# Mutating a nanobody against a poly(rC)-binding protein-like target

The target is a poly(rC)-binding protein-like protein from Bilateria, possibly a single domain of it.

Target sequence: MPVTLKLIVPASQCGSLIGKGGSKIKEIREITGASIQVASEMLPNSTERAVTLSGSADSITKSIYQICCVMLERRKIN

Starting nanobody: QVQLQESGGGLVQAGGSLRLSCAASGNTFGIYIYGWYRQAPGKEREFVAAINRNGRTIYADSVKGRFTISRDNAKNTVYLQMNSLKPEDTAVYYCASLDDDYWGQGTQVTVSS

Numbering runs sequentially along each chain, not by an antibody scheme. The site on the target includes a helical stretch from Ala11 to Ile18, the adjoining Gly19–Lys20–Gly21 loop, a loop region from Ser40 to Thr47, and Arg49 on a strand.

Structures and binding changes alike are computed, not measured, and reflect how a model rates each variant's interface. Each variant is built on and compared with the reference, the best design so far, which is initially the starting nanobody.

## 1. Y32N+I58V+D101Y

The binder's Tyr32 (CDR1) rests on the target's Ser40, and Ile58 (CDR2) on its Met42 and Asn45–Thr47. Asp101 (CDR3) lies against the target's Gly15 and Ser16 and forms a salt bridge with Arg74.

Modeled together, these mutations appear to impair binding, so the reference stays. The variant has no reliable pose from which to read contacts. Two side chains shrink and a third loses its charge, and any of them could be responsible.

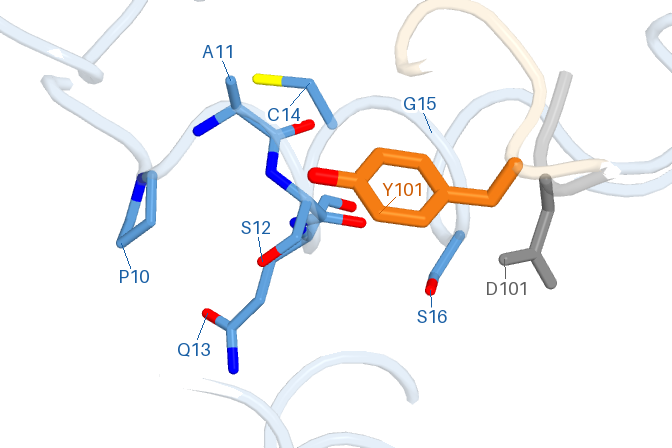
D101Y overlaid on the reference pose near the target's Ser12, Gly15 and Ser16, with the old side chain gray, the new one orange and target residues blue. Dashes in these pictures mark polar contacts in a single prediction; a bond that most other predictions lack is treated as absent in the text.

## 2. A50P+D101Y

In CDR2, Ala50 touches the target's Met42, while Asp101 pairs with the target's Arg74.

The prediction flags a possible affinity loss, and neither mutation is kept. The model again places the binder with little confidence. D101Y is common to both variants so far, which makes it a tentative suspect.

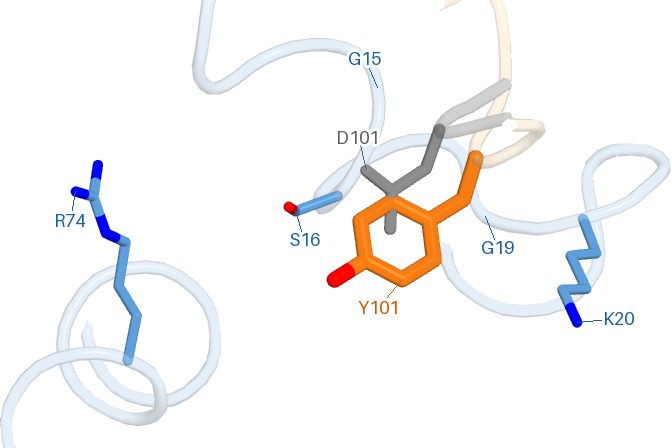
D101Y with the target's Gly15, Ser16, Lys20 and Arg74.

## 3. L98M+D101Y

Leu98 in CDR3 nestles against the target's Ala11 and Ser12, and its backbone hydrogen-bonds to Gly15 and Arg49. Asp101 again becomes tyrosine.

It seems that this pair is unfavorable to predicted binding, and the reference holds. No dependable pose emerges. Methionine is a mild substitute for leucine, so the bulky, uncharged tyrosine looks the likelier cause.

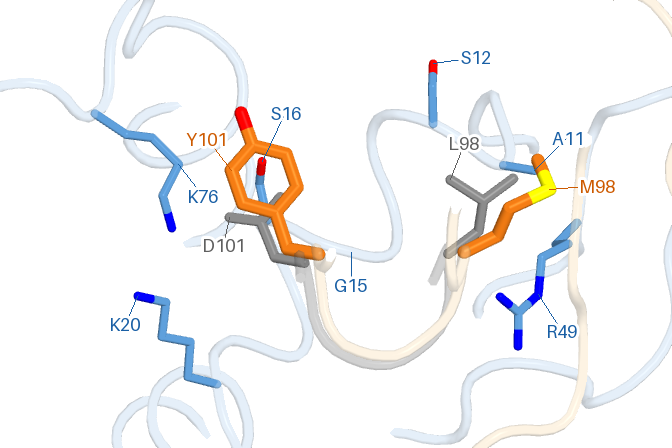
L98M+D101Y with the target's Ala11, Ser12, Gly15 and Arg49.

## 4. Y32N+L98M+D101Y

The same pair, at the binder's contacts with the target helix, is joined by a change to Tyr32, which leans on the target's Ser40.

With all three present, modeled binding appears diminished, and the variant is set aside. Its placement is uncertain, and the smaller residue at 32 evidently does not rescue the pair.

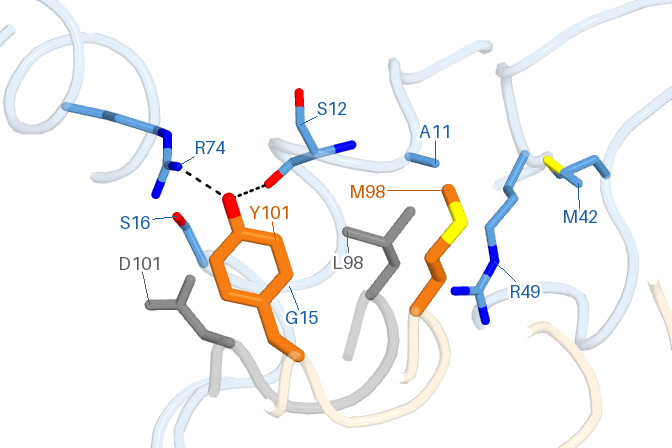
D101Y+L98M with the target's Ser12, Gly15, Ser16 and Arg74.

## 5. R56W+D100N

Arg56 in CDR2 makes a salt bridge with the target's Glu41 and a hydrogen bond to the Met42 backbone. Asp100 in CDR3 bonds to the target's Lys20, backbone to backbone.

These mutations shift predicted binding unfavorably and are dropped. No pose is convincing. Asparagine could preserve a backbone bond, but tryptophan cannot form a salt bridge, so losing Arg56 is the more plausible cost.

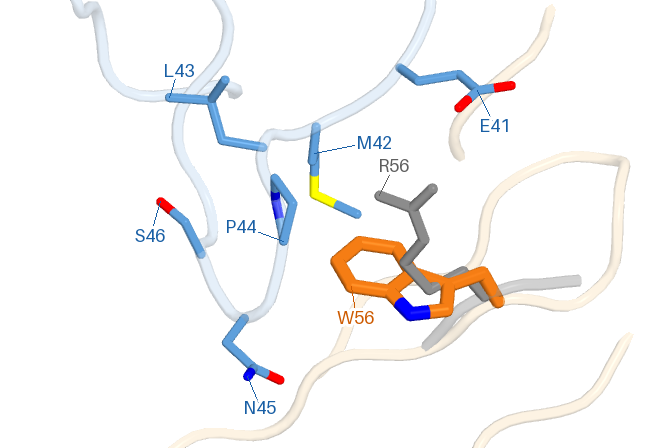
R56W with the target's Glu41, Met42 and Asn45.

## 6. N52W+I58Y+L98Y

The binder's Asn52 (CDR2) touches the target's Glu41, Ile58 covers the Met42–Thr47 loop, and Leu98 meets Ala11 and Ser12.

This trio of aromatics appears to impair modeled binding, leaving the reference in place. The model cannot settle on a pose. Three large rings may simply crowd surfaces that were already in contact.

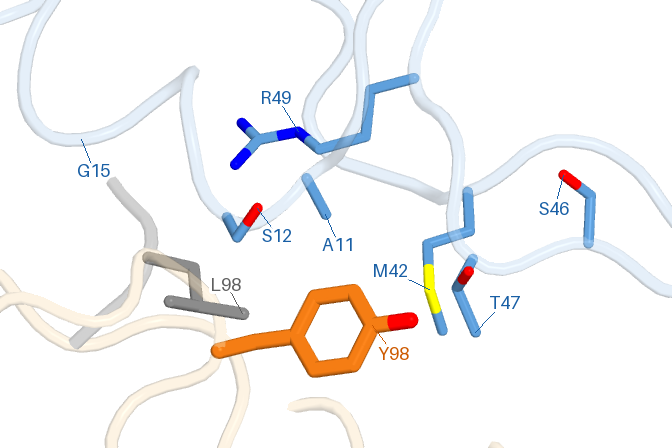
L98Y with the target's Ala11, Ser12, Gly15 and Arg49.

## 7. L98I+D99H+D100K

Three consecutive CDR3 residues change: Leu98 by the target helix, Asp99, which forms a salt bridge with the target's Arg49, and Asp100, bonded to its Lys20 backbone.

A possible affinity loss is predicted, so none is carried forward. The pose is unresolved. Removing two acids and adding a lysine probably sits poorly with the target's positively charged Arg49 and Lys20.

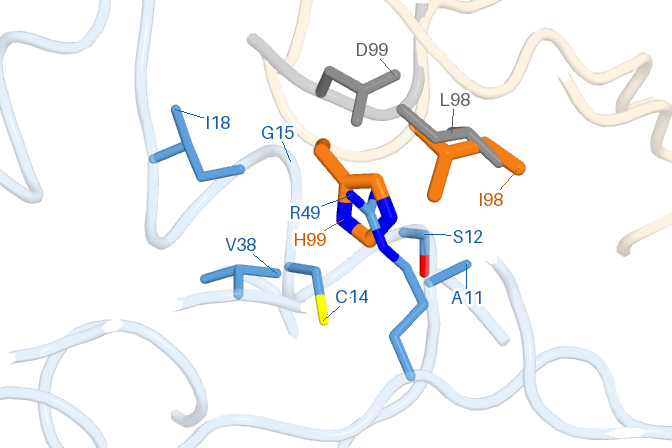
L98I+D99H overlaid on the reference pose near the target's Ala11, Gly15 and Arg49.

## 8. Y32N+A50P+I58V+L98M

The binder's Tyr32 contacts the target's Ser40, Ala50 its Met42, Ile58 its Met42–Thr47 loop, and Leu98 its Ala11 and Ser12.

This combination seems favorable to predicted binding and becomes the reference. Pro50 reaches the target's Thr47 as well as Met42, while Val58 releases Met42 but holds Asn45–Thr47. Asn32 still touches Ser40, and Met98 keeps Ala11 and both backbone bonds but loses Ser12. Elsewhere, the binder's Asn54 loses its hydrogen bond to Glu41, and Asp101 trades Gly15 for Lys20.

Proline and valine may fit the loop well as a pair, though no mutation can be credited alone. All four previously lost in the company of D101Y, which strengthens the suspicion of that tyrosine.

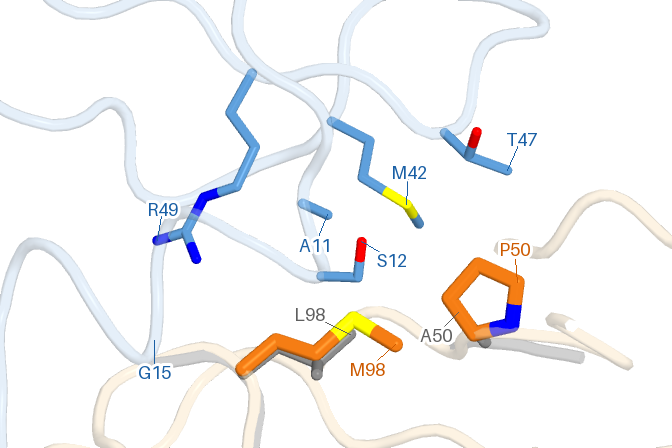
L98M+A50P with the target's Ala11, Met42, Thr47 and Arg49.

## 9. P50E+R56N+D99G+D101E

Pro50 sits on the target's Met42 and Thr47, and Asp101 on its Lys20. Arg56 and Asp99 pair with the target's Glu41 and Arg49, respectively.

With these mutations, computed binding appears sharply diminished, and the reference is unchanged. There is no trustworthy pose. Removing two salt bridges while putting a charge beside a hydrophobic methionine could readily account for the drop.

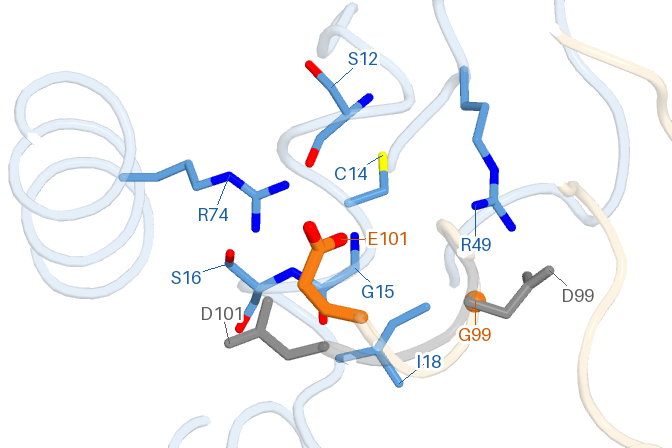
D101E+D99G overlaid on the reference pose near the target's Gly15, Arg49 and Arg74.

## 10. I33V+D99S+Y102N

Ile33 in CDR1 lies against the target's Glu41 and Arg49, Asp99 pairs with that arginine, and Tyr102 in CDR3 rests on the target's Lys20.

The set shifts predicted binding steeply downward and is discarded. The binder finds no clear placement. Serine lacks the charge to complement Arg49, and asparagine offers less surface to the long lysine side chain, so both may contribute.

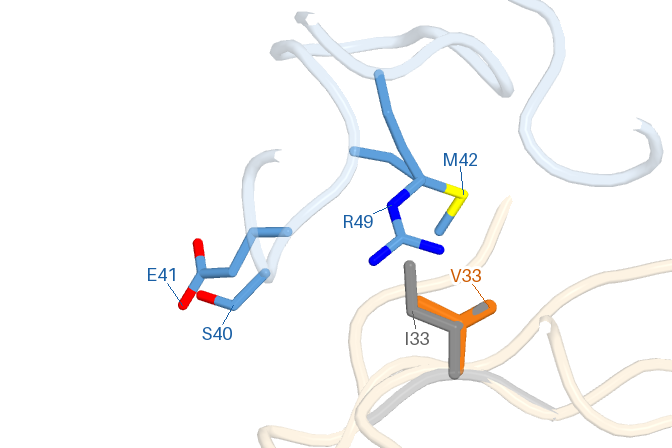
I33V overlaid on the reference pose near the target's Glu41, Met42 and Arg49.

## 11. P50A+N52L

Pro50 contacts the target's Met42 and Thr47, whereas Asn52 now only grazes its Glu41 and Met42.

In the model, the pair appears to impair binding severely, so the reference stands. The pose is uncertain. Alanine may leave a gap next to Val58, or leucine may be too bulky at 52.

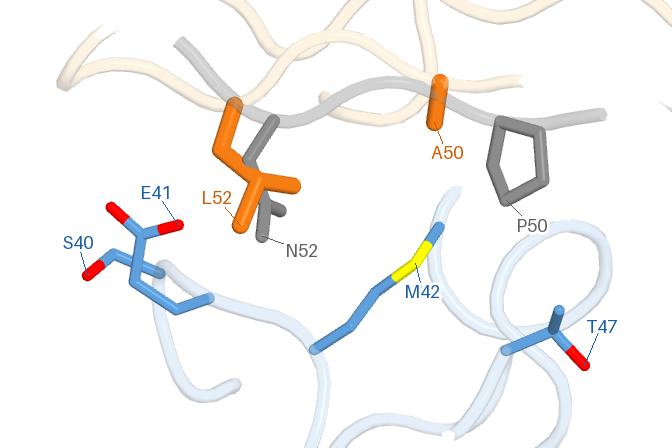
N52L+P50A with the target's Glu41, Met42 and Thr47.

## 12. N52S+M98L

Asn52, at the fringe of the target's Glu41 and Met42, shrinks to serine. Met98, against the target's Ala11, returns to leucine.

The prediction flags a possible affinity gain, and this variant becomes the reference. Leu98 recovers the target's Ser12, while Ser52 still makes little contact. The binder's Arg53 gains a salt bridge with Glu41 and a hydrogen bond to the Ser40 backbone, although Asn32 leaves Ser40 and Asp101 leaves Lys20. Better packing on the helix or extra room for Arg53 might explain the gain.

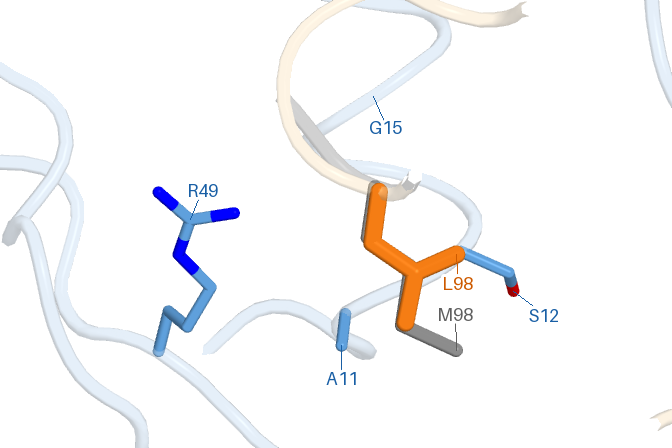
M98L with the target's Ala11, Ser12, Gly15 and Arg49.

## 13. I51L+R53K+L98R+D100S

In CDR2, Ile51 brushes the target's Met42, and Arg53 engages its Ser40 and Glu41 while lying near the like-charged Arg49. Leu98 sits on the target helix, and Asp100 bonds to the Lys20 backbone.

These mutations seem highly unfavorable to predicted binding and are not kept. No credible pose results. L98R is a reasonable suspect, since it replaces a hydrophobic contact with a positive charge close to the target's Arg49.

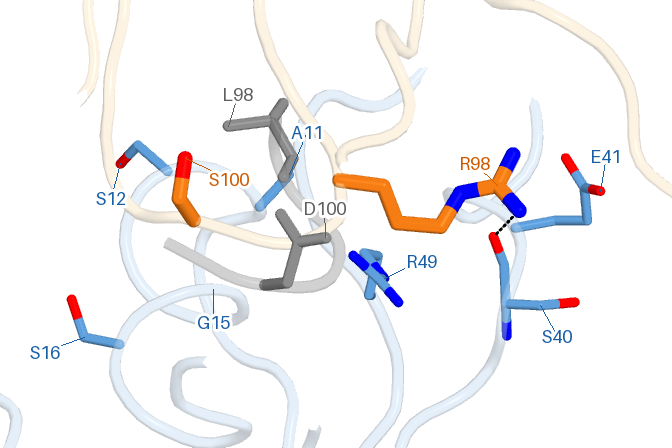
L98R+D100S with the target's Ala11, Ser12, Gly15 and Arg49.

## 14. P50A+V58L+D99E+D100N

Pro50 and Val58 share the target's Met42–Thr47 loop, while Asp99 and Asp100 engage its Arg49 and Lys20.

In this variant, modeled binding appears greatly diminished, and the reference remains. The placement is unreliable. Glutamate keeps the charge at 99 but may be too long, and the two CDR2 mutations could equally spoil the fit to the loop.

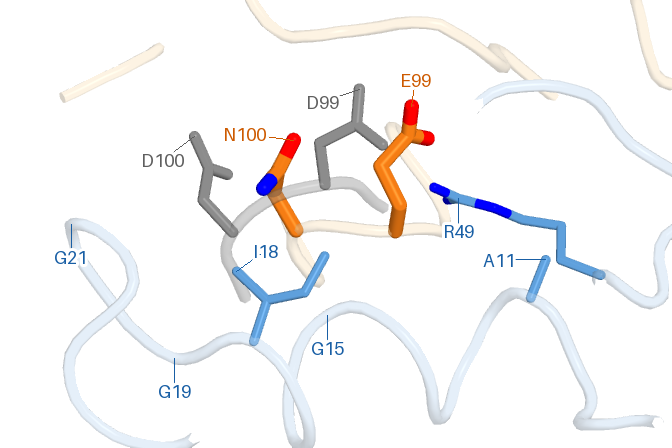
D99E+D100N with the target's Gly15, Ile18, Gly19 and Arg49.

## 15. P50A+S52L+V58I

Pro50 touches the target's Met42 and Thr47, Ser52 skims its Glu41 and Met42, and Val58 covers Asn45–Thr47.

The trio shifts predicted binding unfavorably and is set aside. Leu52 and Ile58 both press on the target's Met42, which Ala50 scarcely reaches. These positions no longer contact Asn45–Thr47, and the binder's Leu98 loses Ala11. Extra bulk around the methionine seems to come at the expense of broader contact along the loop.

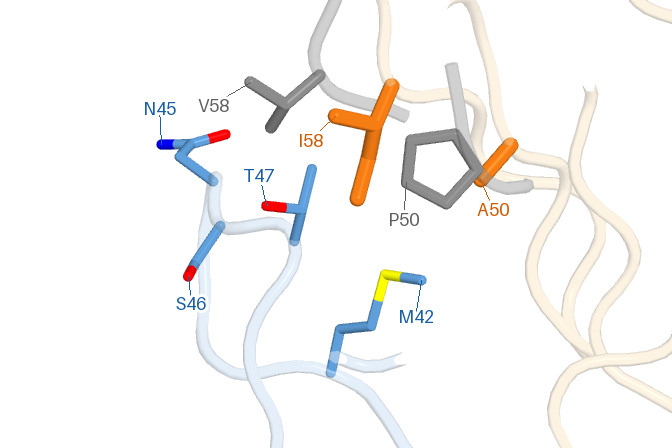
V58I+P50A with the target's Met42, Asn45, Ser46 and Thr47.

## 16. I33L+D101Y

Ile33 contacts the target's Glu41, Met42 and Arg49. Asp101 lies along its Gly15, Ser16 and Gly19 and pairs with Arg74.

As modeled, this pair appears to impair binding heavily, so the reference is retained. The model offers no firm pose. D101Y again accompanies a loss, perhaps because a ring cannot fit so close to the target's backbone, or because the negative charge is missed.

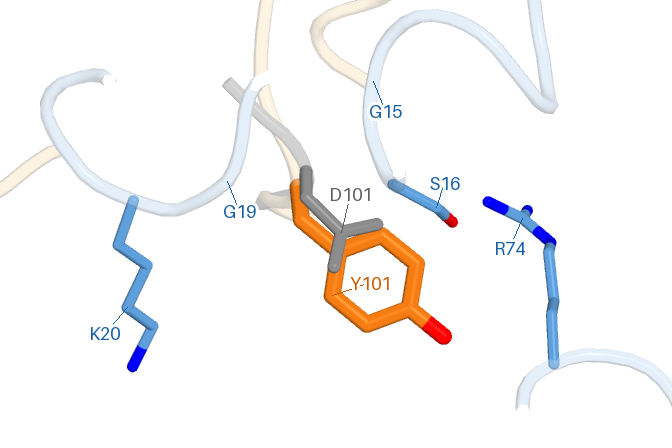
D101Y with the target's Gly15, Ser16, Gly19 and Arg74.

## 17. P50T+V58S

Pro50, on the target's Met42 and Thr47, and Val58, on its Asn45–Thr47, both become hydroxyl-bearing residues.

The prediction flags a possible large affinity loss, and both are dropped. No pose is well supported. Both mutations affect the same patch, suggesting that it prefers compact nonpolar partners despite the loop's polar residues.

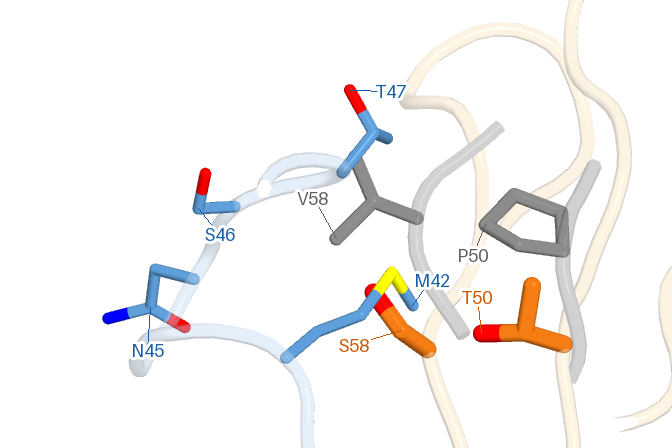
V58S+P50T with the target's Met42, Asn45, Ser46 and Thr47.

## 18. I33L+R53M+D100G

Ile33 touches the target's Glu41, Met42 and Arg49. Arg53 bonds to its Ser40 and Glu41 but sits near Arg49, and Asp100 bonds to the Lys20 backbone.

It seems that this set is favorable to predicted binding, and it becomes the reference. Leu33 keeps only Arg49, Met53 has no persistent contact, and Gly100 just grazes the target's Gly15, Ile18 and Gly19. The gains lie elsewhere: the binder's framework Tyr37 hydrogen-bonds to the Ser12 backbone, its Phe47 takes up Ser12 as Leu98 lets go, and Asp101 forms a backbone bond with Gly15.

Glycine may let CDR3 settle against the helix, and methionine may relieve repulsion from Arg49, but these effects cannot be separated. I33L is tolerated here, which again points to D101Y in variant 16.

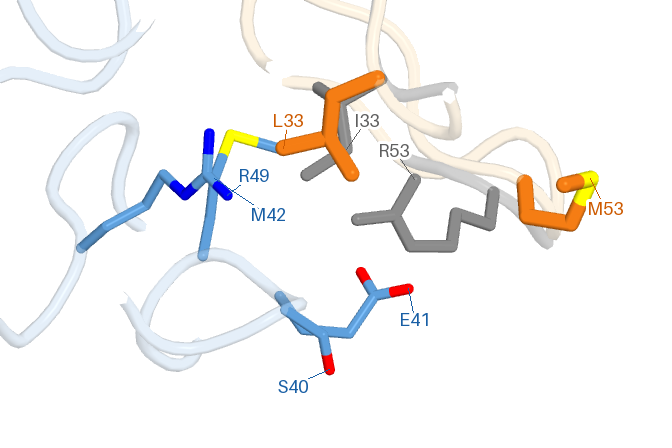
I33L+R53M with the target's Ser40, Glu41, Met42 and Arg49.

## The best design

Variant 18 is the best overall, carrying Y32N+I33L+A50P+N52S+R53M+I58V+D100G. It is predicted to bind far better than the starting nanobody, though confidence in its interface is only moderate.

Final sequence: QVQLQESGGGLVQAGGSLRLSCAASGNTFGINLYGWYRQAPGKEREFVAPISMNGRTVYADSVKGRFTISRDNAKNTVYLQMNSLKPEDTAVYYCASLDGDYWGQGTQVTVSS

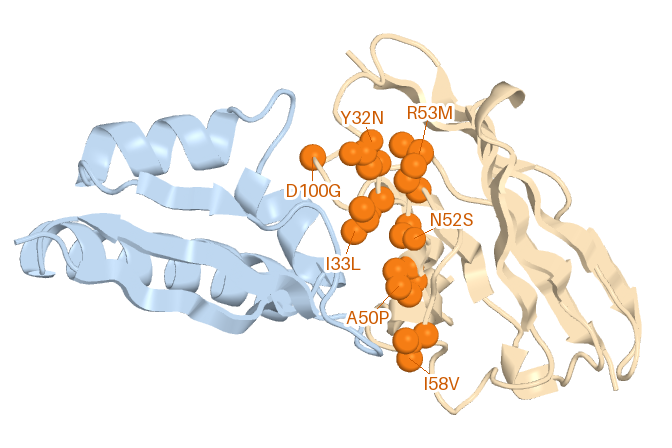
The final complex, with the target pale blue, the binder pale orange and side chains that differ from the start as orange spheres.

## What this target wants from a binder

Every variant changes several residues, so these preferences are inferences. The predictions favor compact nonpolar side chains, the binder's Pro50 and Val58, against the target's Met42–Thr47 loop. They also favor two salt bridges, from the binder's Arg56 to Glu41 and from its Asp99 to Arg49, with Leu33 packed against that target arginine.

Along the target's helix and following loop, they favor leucine at binder position 98 (methionine is tolerated) on Ala11, framework aromatics Tyr37 and Phe47 on Ser12, Asp101 beside Gly15 and Gly19, and Tyr102 on Lys20. Small residues suit binder positions 52 and 100, and a salt bridge from position 53 appears dispensable.

The predictions disfavor tyrosine at binder position 101 most consistently. They also argue against replacing Arg56 or Asp99, adding bulk at 52, placing polar or large residues at 50 and 58, and putting an aromatic ring or positive charge at 98.